# Designing a nanobody against profilin

The target was profilin from Caenogastropoda.

Target sequence: MLELMTWSEIVDNLRTEGNLSMAAIFDLDGEKMAATQGITISKSEVQSLLNSLQIPCTNIYSLYIGGSTVKCMRLDDRTLIGRAPNEVFVAHRSNDVLICAYTPIGNDSSCLGSVKTFALKLNMQAIPGAVATPSLI

Starting nanobody, numbered sequentially along the chain: QVQLVESGGGLVQAGGSLRLSCAASRSTYPIRLMGWYRQAPGKQRELVADIDIGGSTDYADSVKGRFTIARDNAKNTAYLQMNSLKPEDTAVYYCNAWILSEDAVSLWGQGTQVTVSS

Predicted complex (target, then binder):
Amino acid sequence: MLELMTWSEIVDNLRTEGNLSMAAIFDLDGEKMAATQGITISKSEVQSLLNSLQIPCTNIYSLYIGGSTVKCMRLDDRTLIGRAPNEVFVAHRSNDVLICAYTPIGNDSSCLGSVKTFALKLNMQAIPGAVATPSLI
Amino acid sequence: QVQLVESGGGLVQAGGSLRLSCAASRSTYPIRLMGWYRQAPGKQRELVADIDIGGSTDYADSVKGRFTIARDNAKNTAYLQMNSLKPEDTAVYYCNAWILSEDAVSLWGQGTQVTVSS
């Protein structure tokens, strides 16, 4: 007996299962689908994240995200890891959404792994309710 | 497997200096970012300084003008010169490195104690 989950319930599960500080999911136009409390990432900042993923770059660079400057490294065409003074930031593009997460310094690899695993589940539609949650935008 | 080996910590009086080094093994090149974080008892780990492969540096406000980070890319080694040390600089200092792999790998040293006596 499967029940549909809202995007808010899905993002709360990501935060809890990933042991993250905050998490958010945006569509590929940059509109917020859901976020945990404290996320202040703007639409234009999401668009900047998506654009930076399309540009092959091996250098460290800075983006302004959520009211602060984040030192970033592009890992592949879908994945960016960032460092603010007290937090790690991860952005990962699935087929249909951008997933953003914050975690305390020191949890870089576990945060990255949780976000990538979550994206695989969304892409395969393995998470109950994610498939049936229509875009209202 | 890349390993980070820290050295140079110890006990010093206020106003003194220490030089930390962090050597990465030669198994992985390039290391995109090297730096130090510190953690005092009961506090969260915080950035002290980092330096990228091109030599661009970043410092915490609390250490600007007193600490200098440098790296020797040929030796995969970063150095933190800590001058005008204060008791509030007392912490375990951890070397950190970002390397490019199939997943980002954030490697941490074992930590070195720096103690600044008043």

All structures and binding outcomes here were predicted by computation, and none was measured in an assay.

## The binder's CDRs and the target's strands

The first design carried R32T in CDR1, and its predicted affinity was about that of the running best, the starting nanobody. R32 had hydrogen-bonded to the backbone of target T58 and rested against target M73. Threonine lost the bond but lay against target I60 and M73, so nonpolar contact may have compensated. The mutation was not kept.

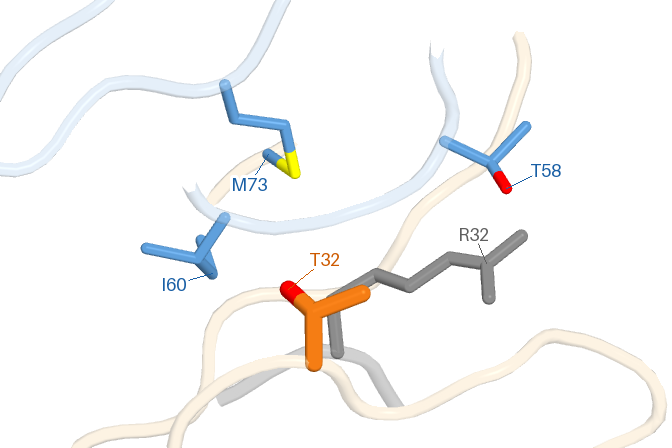
R32T near target T58, I60 and M73, with the old side chain gray, the new one orange and target residues blue. Only one of the repeated predictions is pictured each time, with dashes for its possible hydrogen bonds; some don't hold up in repeat predictions, and the text doesn't count them.

Judged against the running best, W98D in CDR3 greatly diminished predicted binding. W98 had covered target I60, M73, G82 and R83, whereas the variant could not be placed reliably on the target. A small, charged aspartate was probably a poor substitute for a broad ring on this largely nonpolar patch. W98 stayed.

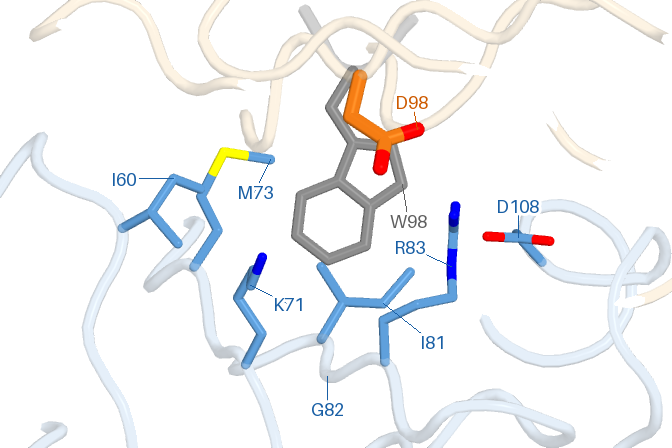
W98D laid onto the earlier pose, among target I60, K71, M73, G82 and R83.

The D50E variant, altered in CDR2, was predicted to engage the target less strongly than the running best. D50 had formed a salt bridge with target K71, but glutamate left the binding mode uncertain. Since the charge was unchanged, the extra side-chain length was the likely difficulty, and D50 was retained.

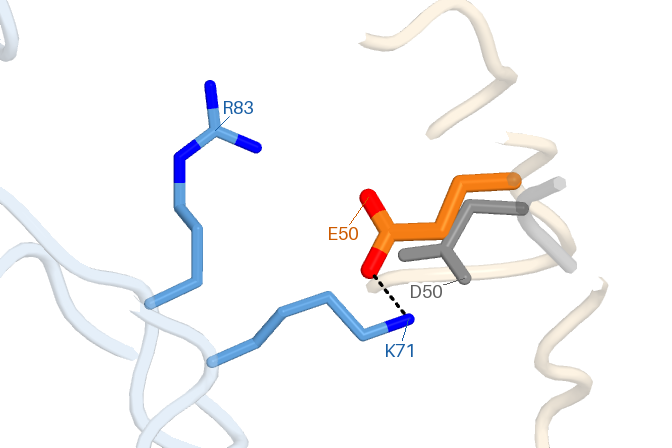
D50E beside target K71 and R83.

## The CDR3 loop

With I99F, predicted affinity improved over the running best. Both side chains only grazed target M73. Elsewhere, binder W98 gained contact with target K71, while framework Y37 stopped packing against target R83. The contacts did not clearly explain the gain, though the ring may have influenced the loop's shape. This design became the running best.

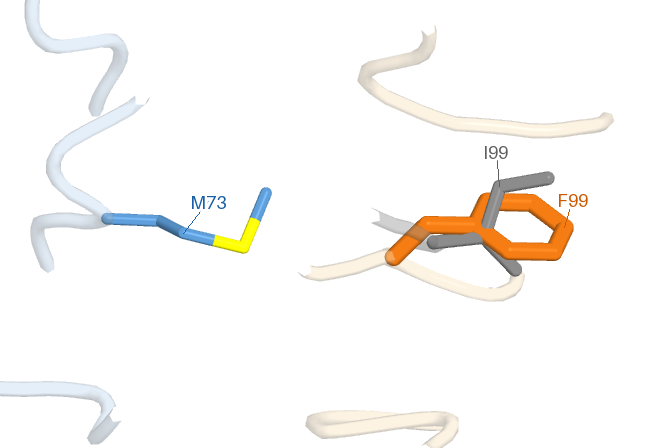
I99F near target M73.

Relative to that design, L100Q and S106V together improved predicted binding. L100 had only brushed target R74, whereas glutamine lay against target L75 and hydrogen-bonded to its backbone. Valine replaced serine's hydrogen bond to target D108 with packing against the same residue. Binder D50 also gained a salt bridge with target R83, as binder N96 lost its hydrogen bond there. Neither mutation could be credited separately, and both were carried forward.

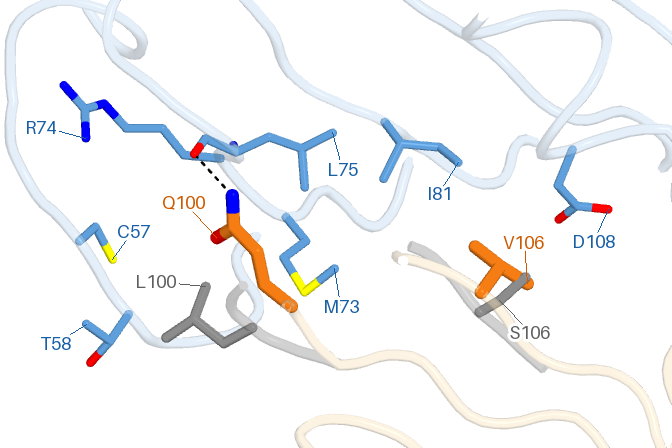
L100Q and S106V with target R74, L75 and D108.

The W98F variant was predicted to engage the target far less strongly than the running best. Phenylalanine still reached target I60, M73 and G82 and picked up I81, but lost K71, C72 and R83, and the binder shifted on the target. Aromatic character alone seemed insufficient, with tryptophan's larger ring system probably needed to span the site. The mutation was discarded.

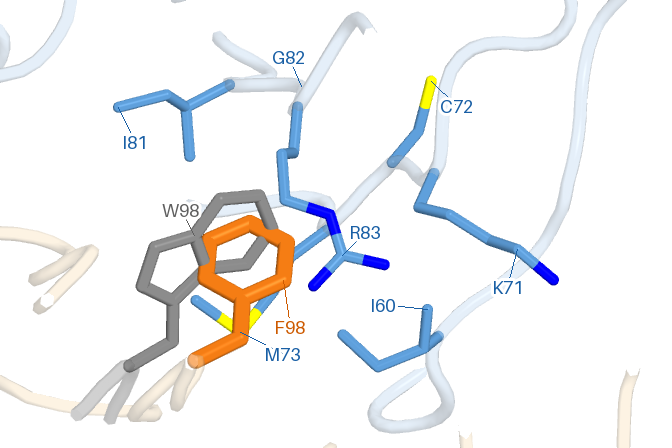
W98F among target I60, K71, C72, M73, I81, G82 and R83.

For S101G, the computed affinity rose above that of the running best. Neither residue made lasting contact with the target, so the effect was presumably indirect, perhaps through glycine's greater backbone freedom. Binder Q100 moved from target L75 to target T58, binder R32 gained a further hydrogen bond to that threonine, and binder D58 gained a salt bridge with target R83. This design became the running best.

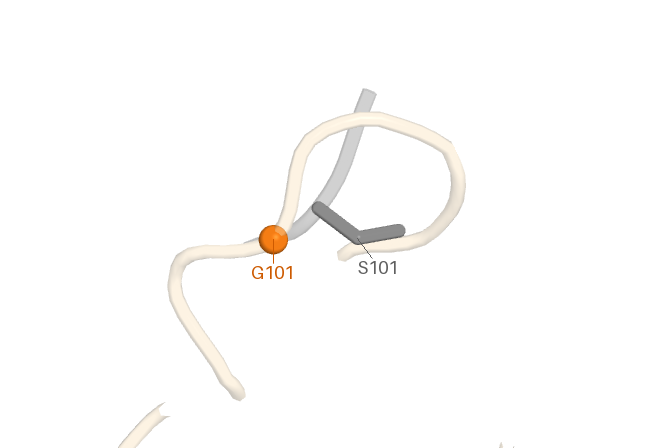
S101G, with no target residue close enough to be drawn.

## The surface around target K71 and R83

Compared with the running best, D50V and D58I in CDR2 sharply diminished predicted binding. Each aspartate had formed salt bridges with target K71 and R83, and with both replaced, no dependable pose emerged. Nonpolar side chains probably left these positive charges without partners, although the cost of each mutation was not separated. Both aspartates stayed.

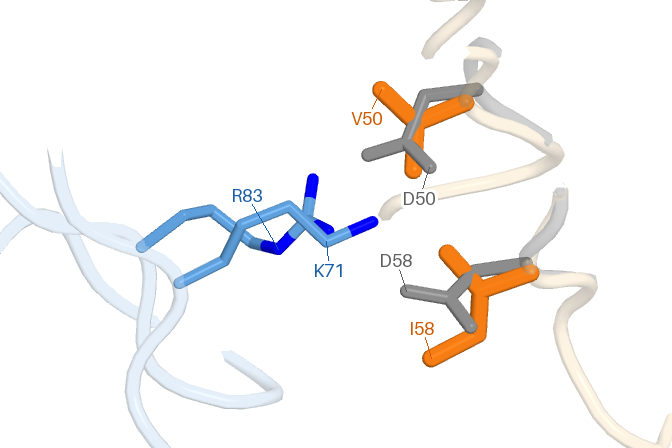
D50V and D58I laid onto the earlier pose, beside target K71 and R83.

The variant combining L33A in CDR1 with F99S in CDR3 was predicted to bind much more weakly than the running best. L33 had rested on target I60 and K71, whereas alanine scarcely reached I60. Serine grazed target M73 as phenylalanine had, and binder W98 lost contact with target K71. Reduced nonpolar bulk at either position could have been responsible, and neither mutation was kept.

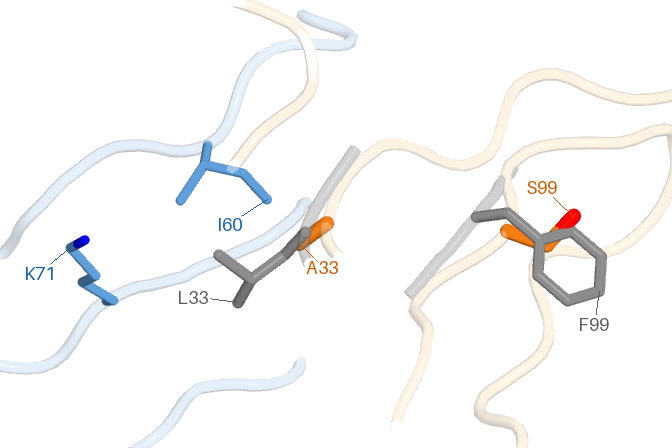
L33A and F99S, with target I60 and K71.

Pairing L33H with F99I gave a large decline in predicted affinity from the running best. The more polar histidine made only glancing contact with target I60, K71 and R83, while isoleucine remained marginal to target M73. Because F99I undid an earlier gain, the loss could not be assigned to histidine alone. Both were dropped.

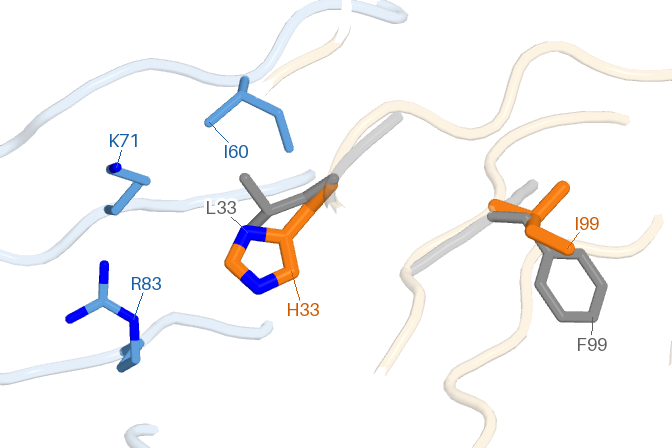
L33H and F99I, with target I60, K71 and R83.

Judged against the running best, R32M with D58T left predicted binding essentially unchanged. Methionine gave up arginine's hydrogen bonds to target T58 but lay against target N59, I60 and M73. The binder's new threonine hydrogen-bonded to target K71 in place of the aspartate's salt bridges. A neutral polar group thus seemed tolerable there while binder D50 remained. The pair was not adopted.

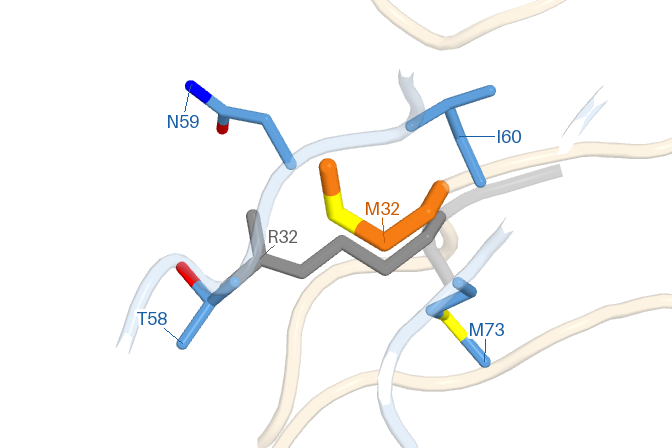
R32M near target T58, N59, I60 and M73.

The L33K variant was predicted to engage the target far less strongly than the running best. Leucine's contacts with target I60 and K71 gave way to an uncertain binding mode. Lysine probably brought positive charge too near target K71 and R83 while covering I60 poorly. Together with the alanine and histidine designs, this suggested a need for nonpolar bulk, and L33 stayed.

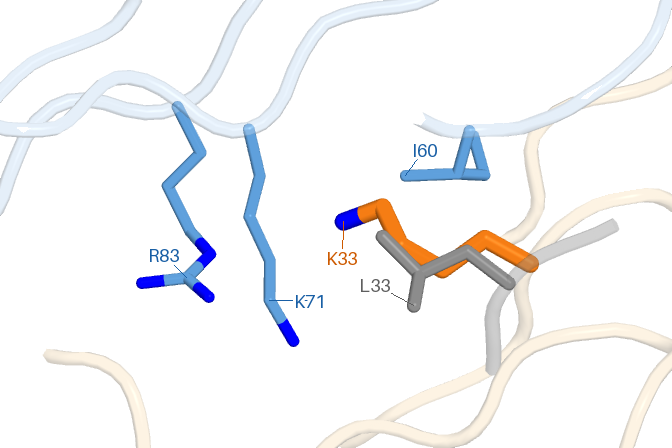
L33K beside target I60, K71 and R83.

## The loop around target T58 and its neighboring strands

With R32L, predicted affinity showed no real departure from the running best. Like methionine, leucine lost the hydrogen bonds to target T58 and settled against target N59, I60 and M73. Packing again appeared to substitute for polar contact, and the running best stood.

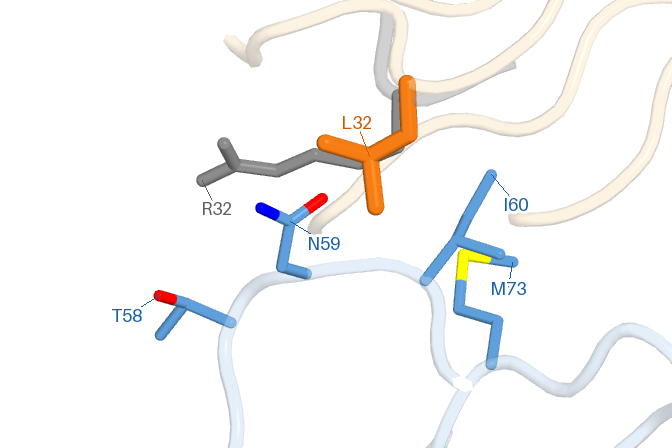
R32L near target T58, N59, I60 and M73.

Set against the running best, P30R with R32L improved predicted binding. P30 had made no sustained contact, whereas the new arginine hydrogen-bonded to target N59 and the backbone of target T58. L32 packed as in the preceding design, and binder A104 gained contact with target M73 and L75. Since R32L alone had been neutral, the gain probably came from R30 reaching the loop's polar groups, at least with leucine alongside. Both mutations were carried forward.

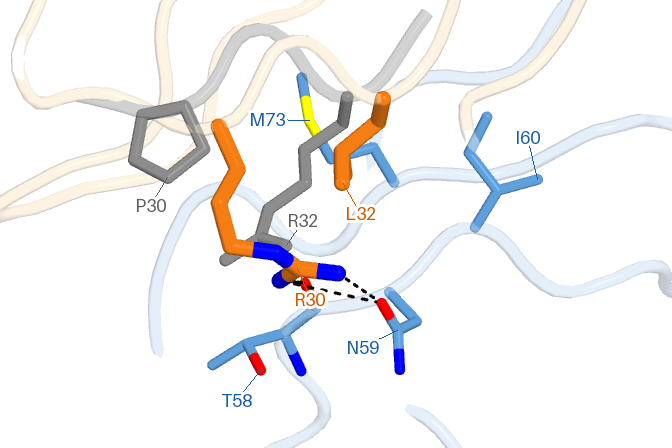
P30R and R32L with target T58, N59, I60 and M73.

The variant carrying W98F and E102D in CDR3 was predicted to bind far more weakly than the running best. W98 had spanned the target's strands and E102 had made no persistent contact, but the variant found no reliable pose. The earlier W98F result made the smaller ring the likely cause, although E102D was never tested alone. Neither was kept.

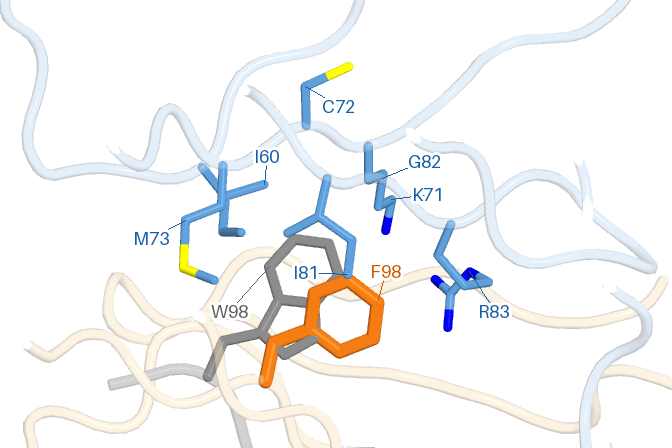
W98F among target I60, K71, C72, M73, G82 and R83.

## What the predictions favor on this target

The best design overall carried P30R, R32L, I99F, L100Q, S101G and S106V. Its modelled interface was confident, and its predicted binding was far better than that of the starting nanobody.

Final sequence: QVQLVESGGGLVQAGGSLRLSCAASRSTYRILLMGWYRQAPGKQRELVADIDIGGSTDYADSVKGRFTIARDNAKNTAYLQMNSLKPEDTAVYYCNAWFQGEDAVVLWGQGTQVTVSS

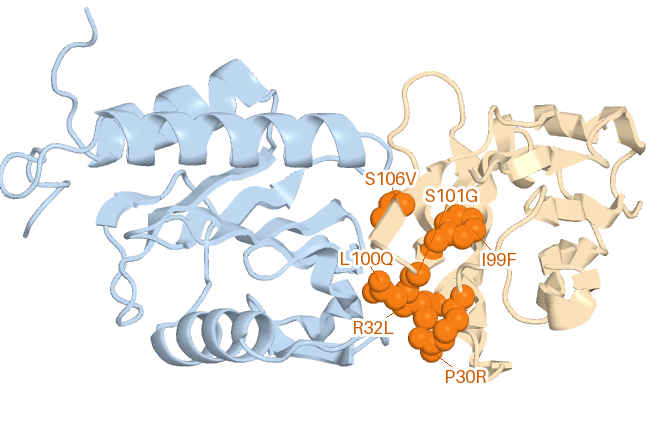
The final complex, with the target pale blue, the binder pale orange and the side chains that differ from the start as orange spheres.

The predictions favored a nonpolar center with polar partners around it. Binder W98 covered target I60, K71, C72, M73, G82 and R83, with binder L33 beside it on target I60. The CDR2 aspartates D50 and D58 met target K71 and R83, although position 58 tolerated threonine in one paired design. Binder R30 supplied hydrogen bonds to target T58 and N59, while position 32 accepted arginine, threonine, methionine or leucine.

In CDR3, F99 and G101 were favored despite little direct contact, and Q100 and V106 were favored as a pair. Framework Y37, R45, L47 and W108 completed the interface around target R83, I105, G106 and D108, but were never varied.

The predictions argued against a smaller side chain at binder position 98, positive charge at 33, a longer acid at 50, and nonpolar replacements for both CDR2 aspartates at once.